Side-chain replacements in a minibinder against a DUF5655 domain

The surface this binder covers, on a DUF5655 domain-containing protein from Planctomycetota, is a helical patch rich in tryptophan and leucine, bordered by polar and charged side chains and several loops. The binder has 76 residues in three helices and makes most of its contacts through helices 2 and 3.

Target sequence: MSVSLLDRWANWIGDRSLEQAIQAELRRGGFAVHASKIIRPRLVAIERPGWVQVHRFEVETLDSERHAVRLFGAVRDDGRSERPRVVLTHDRNERDSQLDAWCEGLIRRD

Starting binder sequence: VDELFEKMRKAMEEFLKNAKNEEERRFLERMLRNFRFLVKNMEDYEDEESRELRREFEDFAREFLDEYRRELRERA

Predicted complex (target, then binder):
Amino acid sequence: MSVSLLDRWANWIGDRSLEQAIQAELRRGGFAVHASKIIRPRLVAIERPGWVQVHRFEVETLDSERHAVRLFGAVRDDGRSERPRVVLTHDRNERDSQLDAWCEGLIRRD
Amino acid sequence: VDELFEKMRKAMEEFLKNAKNEEERRFLERMLRNFRFLVKNMEDYEDEESRELRREFEDFAREFLDEYRRELRERA
């Protein structure tokens, strides 16, 4: 049995889209994408297969002054936007508030 | 390279054309949106991360299209 072409495509494309959205947000904030390390990404909520996914993560990176920093992040891919939406912030509470708002009405996995 | 991505896009559009229900349609539409986003990112950025993505995408696309072609022949 081979894995469905659609499943292989969806998994690869979805994972790459989340990574690219995070990298785009790092670029926008002036962080060093080449030195960035995404830490323990976790799927925390979904809405029925493949429609909405919310992930929590952290990033170790360098800021524009080349100082090592840790950012708290969340990403939501809801299939309605042209790109996944990302929050990156130094404030864990700010990240958690956005994460909770994005997860309302979804099936929690954490 | 452009031909490879165009072949992938056409394959996804064919699956969408033949979607059996609304759930499958929404799934395929999301996948196609994500595909367009990835292609745009590869065109917009020239850093090492974008070049690595392009190499991985090309490898994946070749393997996927070979398998897709085999499945079409077997279904006929």
């Amino acid at each position: 049995m081979s894995v469905s072409l659609l499943d292989r495509w969806a998994n690869w494309i979805g994972d790459r889209s989340l990574e690219q959205a995070i990298q785009a947000e790092l670029r926008r904030g002036g962080f060093a994408v080449h030195a960035s390390k995404i830490i323990r990404p976790r799927l925390v909520a979904i809405e029925r297969p493949g429609w909405v996914q919310v992930h929590r993560f952290e990033v170790e990176t360098l800021d524009s002054e080349r100082h090592a920093v840790r950012l708290f992040g969340a990403v939501r891919d809801d299939g309605r936007s042209e790109r996944p939406r990302v929050v990156l912030t130094h404030d864990r509470n700010e990240r958690d508030s956005q994460l909770d708002a994005w997860c309302e009405g979804l099936i929690r996995r954490d | 390279v452009d031909e490879l991505f165009e072949k992938m896009r056409k394959a996804m559009e064919e699956f969408l054309k033949n979607a059996k229900n609304e759930e499958e349609r929404r799934f395929l539409e999301r996948m196609l949106r994500n595909f367009r986003f990835l292609v745009k990112n590869m065109e917009d950025y020239e850093d090492e991360e974008s070049r690595e993505l392009r190499r991985e995408f090309e490898d994946f696309a070749r393997e996927f299209l070979d398998e897709y072609r085999r499945e079409l022949r077997e279904r006929a």

All structures, and every judgment that a change helps, harms or preserves binding, are computed rather than measured. Each trial makes several replacements in the parent, the best binder so far, so an outcome belongs to the whole set.

Trial 1. L53D/E56A/F57Y alters helix 3, where L53 lies against target R16 and Q20, E56 grazes target W12 and R16, and F57 rests on target W12. The variant comes out behind in the prediction. D53 hydrogen-bonds to target Q20 and Y57 reaches target R16, but position 53 loses its packing, and binder E49 loses contacts with target V33 and H34. A polar bond may be poor compensation for that packing.

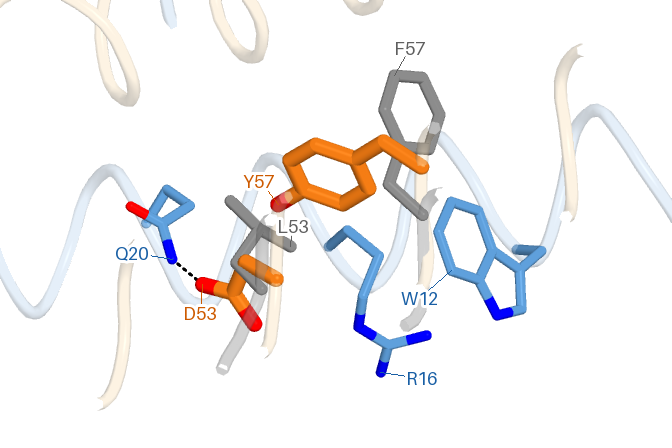
F57Y and L53D beside target W12, R16 and Q20, with old side chains gray, new ones orange and target residues blue. Only one of the repeated predictions is pictured each time, with dashes for its possible hydrogen bonds; the text goes by what most predictions agree on, which may be fewer bonds.

Trial 2. F15D/D47K/F60Y replaces F15, which touches target L6, D47, which forms a salt bridge with target R27, and F60, which sits on target W9 and W12. The set is predicted to weaken binding greatly. The binder cannot be placed reliably, so its new contacts are unknown. Plausible causes are polar groups entering hydrophobic contacts and a lysine facing an arginine.

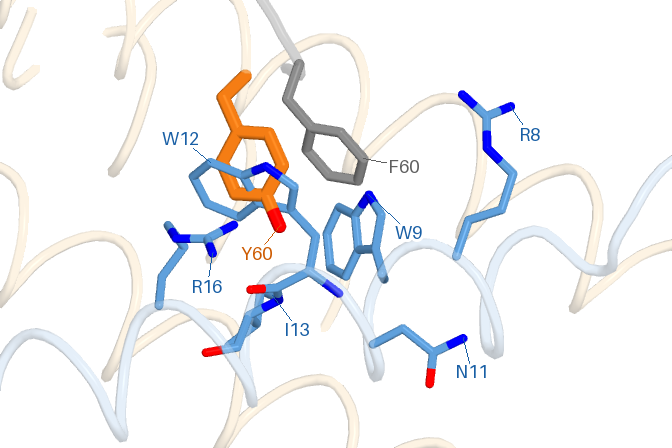
F60Y near target W9, W12 and I13, with the variant laid onto the parent's pose.

Trial 3. In Y45E/E49D/F57L, the outgoing side chains contact target R27, target V33 and H34, and target W12, respectively. Predicted binding is about unchanged. E45 and L57 keep the same partners, while D49 only brushes target H34, and salt bridges to target R27 and R8 lapse. Added packing elsewhere may offset the losses, and neither aromatic ring appears essential.

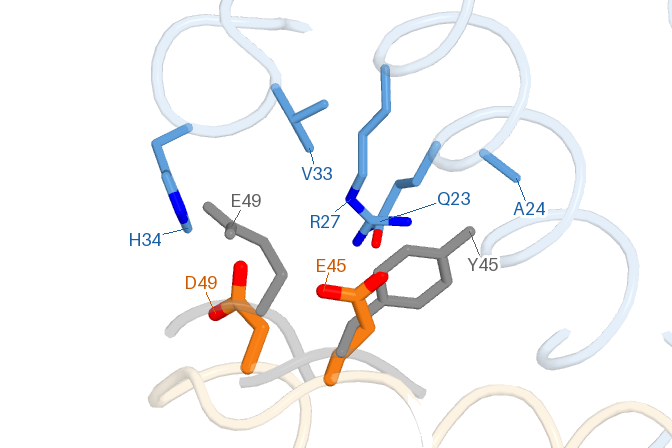
E49D and Y45E with target R27, V33 and H34.

Trial 4. F37Q/F57W/E67D exchanges a helix 2 ring, F37, nestled among target S17, Q20, A21, R83 and P84. Binder F57 meets target W12, and E67 meets target L5 and R8. These replacements are predicted to destabilize the complex. W57 stays on target W12 and D67 keeps the salt bridge to target R8, but Q37 finds no lasting partner. Losing the ring's broad contact is the likeliest cost.

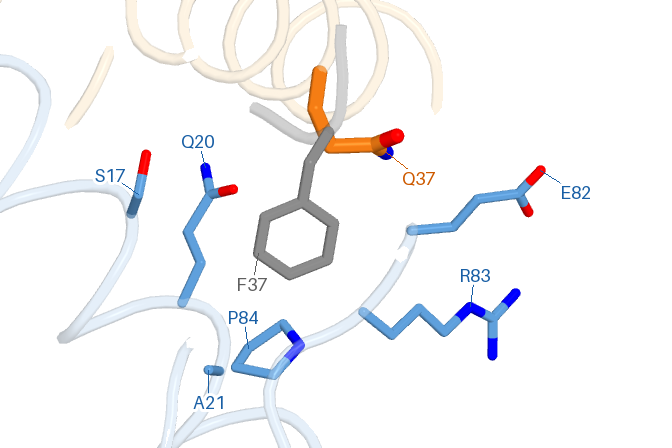
F37Q among target S17, Q20, A21, R83 and P84.

Trial 5. E23R/F37N/Y68F changes the same ring, along with E23 and Y68, which lightly touch target P49 and L5, respectively. The prediction puts it behind the parent. R23 settles against target P49 and F68 against target M1 and L5, while N37 hydrogen-bonds to the backbone of target E82. These gains apparently cannot replace the phenylalanine's packing.

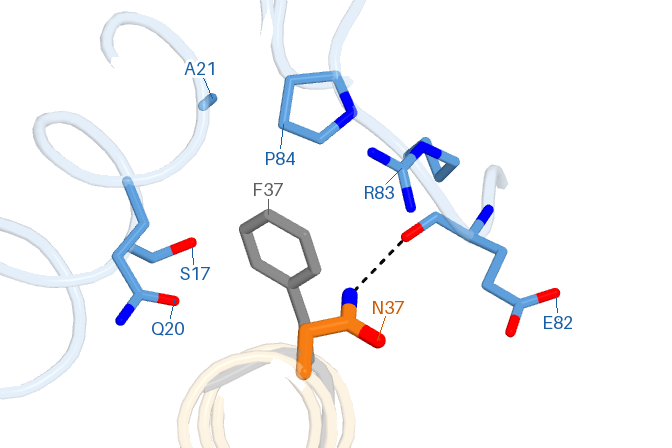
F37N with target Q20, E82, R83 and P84.

Trial 6. E23Y/R33G/F60P acts on E23, near target P49, on R33, which lies along target G79 and R80 and bonds to the former's backbone, and on F60, over target W9 and W12. The variant comes out level in the prediction. Y23 engages target P49 and W51, G33 retains little contact, and P60 still touches both tryptophans. Glycine and proline usually unsettle helices, so the tyrosine's gains may mask a cost.

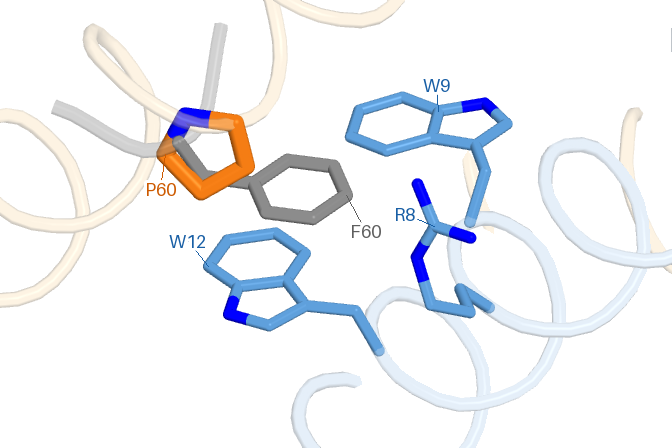
F60P against target R8, W9 and W12.

Trial 7. N34L/F57I/F64H replaces N34, which touches target S17 and hydrogen-bonds to target D77, plus F57 on target W12 and F64 on target L5 and W9. Binding is predicted to weaken sharply. The binder adopts a different pose, with L34 on target W9 and I13, I57 on target W9, and H64 disengaged. Making a polar contact greasy and a greasy one polar may spoil the original fit.

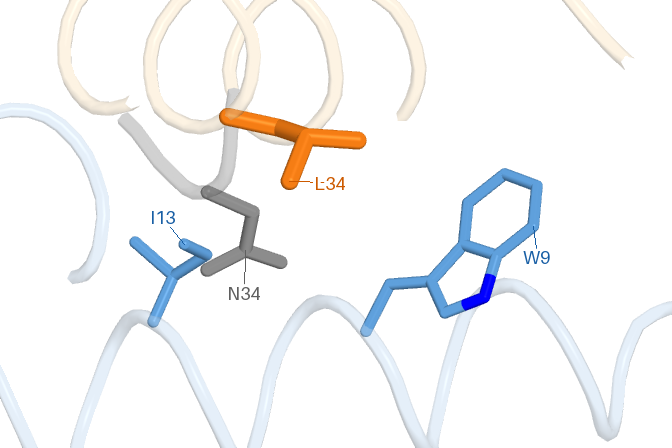
N34L near target W9 and I13, with the parent laid onto the new pose.

Trial 8. E23R/R30I/E67I changes E23, beside target P49, and two salt-bridging residues: R30 pairs with target D77 while touching W51 and G79, and E67 pairs with target R8 while touching L5. The complex is predicted to be about as stable as before. R23 and I30 make little contact, but I67 lies on target L5 and W9. Binder R33 takes over the bridge to target D77, which probably cushions the change.

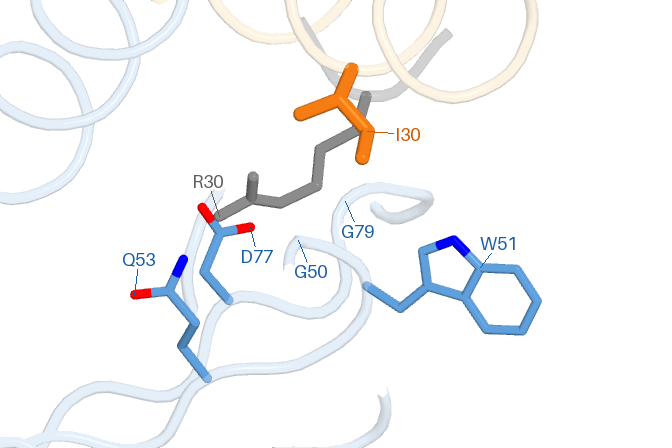
R30I with target G50, W51, D77 and G79.

Trial 9. F15Y/F27W/E71K involves F15 on target L6, F27 on target L6 and A10, and E71 on target L5. It comes out ahead in the prediction and becomes the parent. Y15 keeps its contact, W27 extends to target D7, and K71 lets go. The larger ring may help, as may new packing of binder F57 and F60 on target W9 and R8, though no replacement can be credited alone.

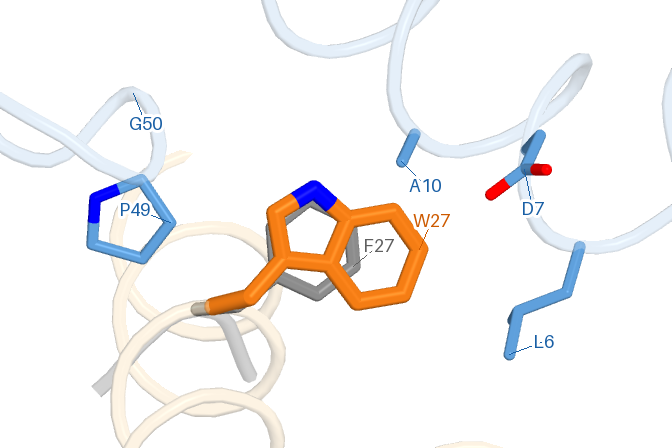
F27W beside target L6, D7 and A10.

Trial 10. Y15A/W27L/R30K revisits Y15, on target L6, and W27, on target L6, D7 and A10, and changes R30, which contacts target W51 and D77. The combination is predicted to strengthen binding and is carried forward, together with K71. A15 makes no stable contact, L27 spans target L6, A10 and W51, and K30 keeps the salt bridge while adding target G79. Helix 1 loses its contacts with target W9, so smaller side chains may be letting helix 2 seat better instead.

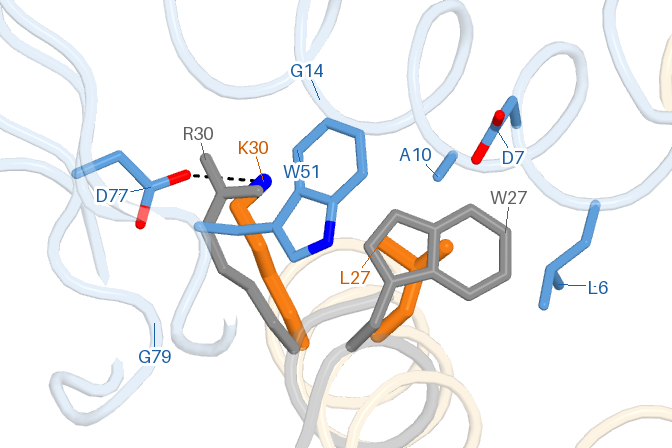
R30K and W27L with target L6, A10, W51, D77 and G79.

Trial 11. R26Y/M31I/E56Q starts from R26 on target P49, M31 on target W9 and A10, and E56 skimming target W12 and R16. It falls behind the new parent in the prediction. Y26 bonds to the backbone of target G50 and W51, I31 adds target I13, and Q56 rests on target W12. However, binder E23, L27 and N34 lose their links to target R48, W51 and D77, respectively, which may outweigh the gains.

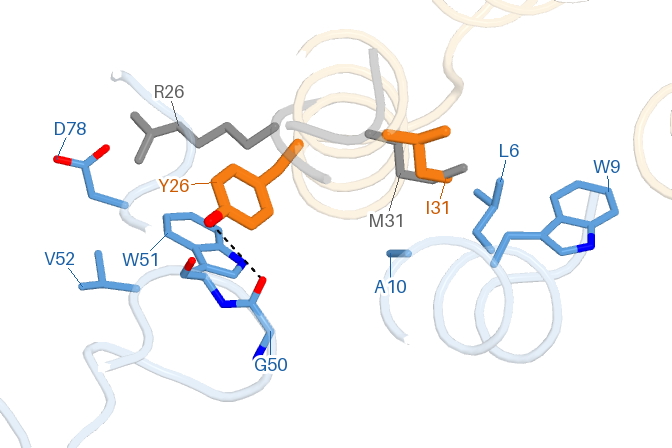
M31I and R26Y with target W9, A10, G50 and W51.

Trial 12. E23R/F37N/E48L replaces E23, now paired with target R48, F37 in its niche by target Q20 and P84, and E48, which has no regular partner. A large destabilization of the complex is predicted. R23 pairs with target D7, L48 stays free, and N37 again trades broad packing for a bond to the backbone of target E82. That trade probably hurts, perhaps along with binder L27 and K30 leaving target W51.

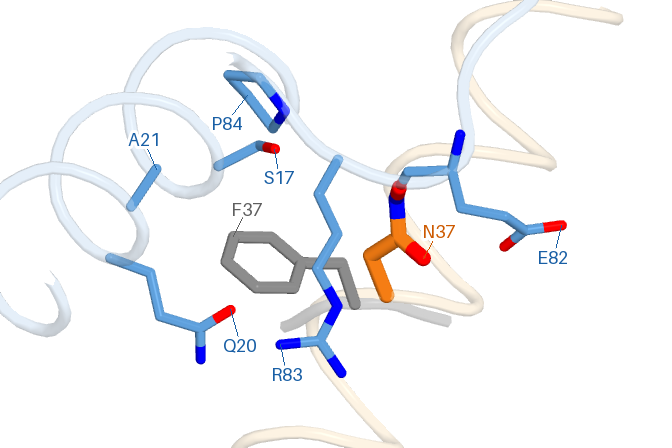
F37N amid target S17, A21, E82 and P84.

Trial 13. F37N/E49N/K71A changes that ring together with E49, on target V33 and H34, and K71, which scarcely reaches target L5. The variant finishes far behind in the prediction. N37 and N49 bond to the backbone of target E82 and V33, respectively, and A71 is unengaged. Weaker predicted binding with such varied companions points to position 37 as the common cause.

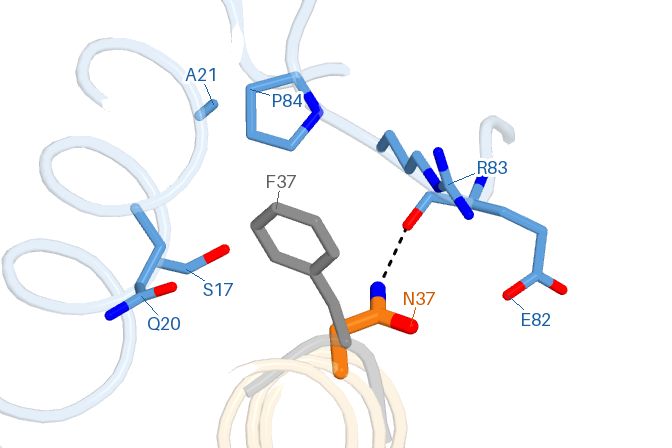
F37N next to target Q20, A21, E82 and R83.

Trial 14. M8A/L28R/R33E affects M8, in faint contact with target I13, L28 on target L6, and R33 on target G79 and R80. It is predicted to weaken binding substantially. The pose shifts, A8 and E33 make only glancing contacts, and binder positions 24, 27 and 28 all come off target L6. Arginine probably suits that leucine poorly, and glutamate may be unwelcome near target D77.

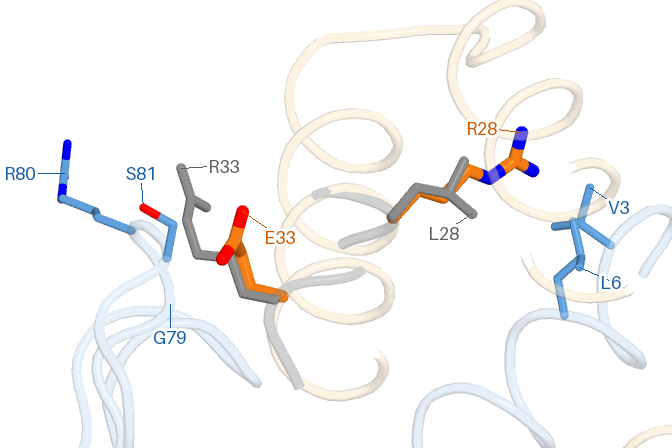
R33E and L28R with target L6, G79, R80 and S81.

Trial 15. R26L/K30R/E49A replaces R26 on target P49, K30 on target W51, G79 and D77, and E49 on target V33 and H34. The parent stays ahead in the prediction. L26 holds its contact, A49 keeps only slight ones, and R30 lies on target A10 without the salt bridge. Arginine made that bridge in the starting binder, so any penalty seems to depend on its neighbors.

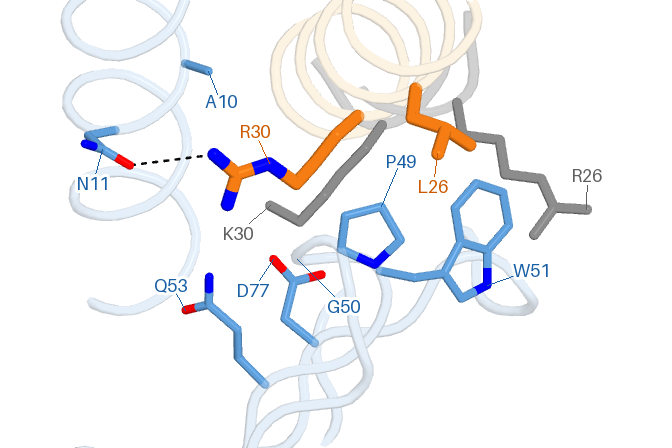
K30R and R26L with target A10, P49, W51 and D77.

Trial 16. M12Y/E24Q/F60Y changes M12, at the edge of target I13, E24 on target L6, and F60 across target W9, W12 and I13. The set is predicted to destabilize the complex severely. The pose shifts, and none of the new side chains holds a contact. As may have happened in trial 2, the hydroxyl of Y60 could fit poorly in this hydrophobic patch.

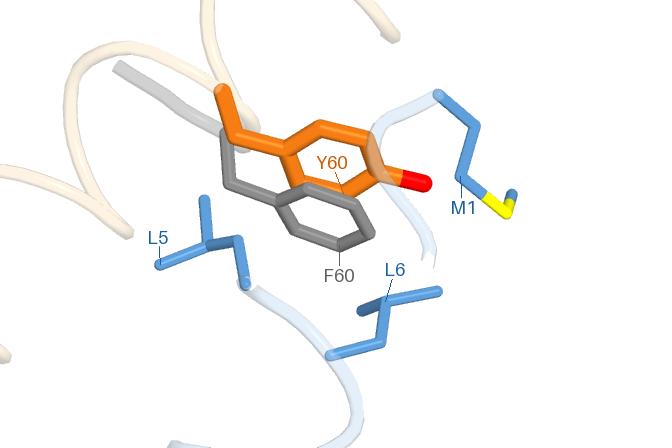
F60Y with target M1, L5 and L6, the parent being laid onto the new pose.

The best design is that of trial 10, which differs from the start by F15A/F27L/R30K/E71K and comes out far ahead of it in the prediction.

Final binder sequence: VDELFEKMRKAMEEALKNAKNEEERRLLEKMLRNFRFLVKNMEDYEDEESRELRREFEDFAREFLDEYRRKLRERA

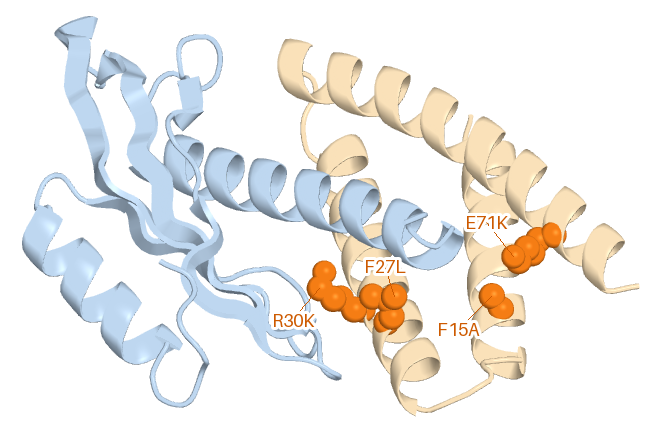
The final complex, with the target pale blue, the binder pale orange and side chains that differ from the start as orange spheres.

The predictions favor an interface carried by helices 2 and 3. Their clearest preference is phenylalanine at binder position 37, between the target's S17 to A21 stretch and its R83 and P84. They also favor nonpolar cover for target L6, W9, A10 and W12, supplied by binder L27, L28, M31, F57, F60 and F64. Bigger is not always better: leucine serves at 27, alanine suffices at 15, and leucine is tolerated at 57.

Around this core, the favored design offers K30 and N34 to target D77, R33 to the backbone of target G79, and acidic E23, D47 and E67 to target R48, R27 and R8. These polar contacts appear more negotiable when others compensate. The predictions argue most consistently against a small polar amide at 37 and tyrosine at 60. More tentatively, they discourage the sets that put arginine at 28 with glutamate at 33, or leucine at 34 with histidine at 64.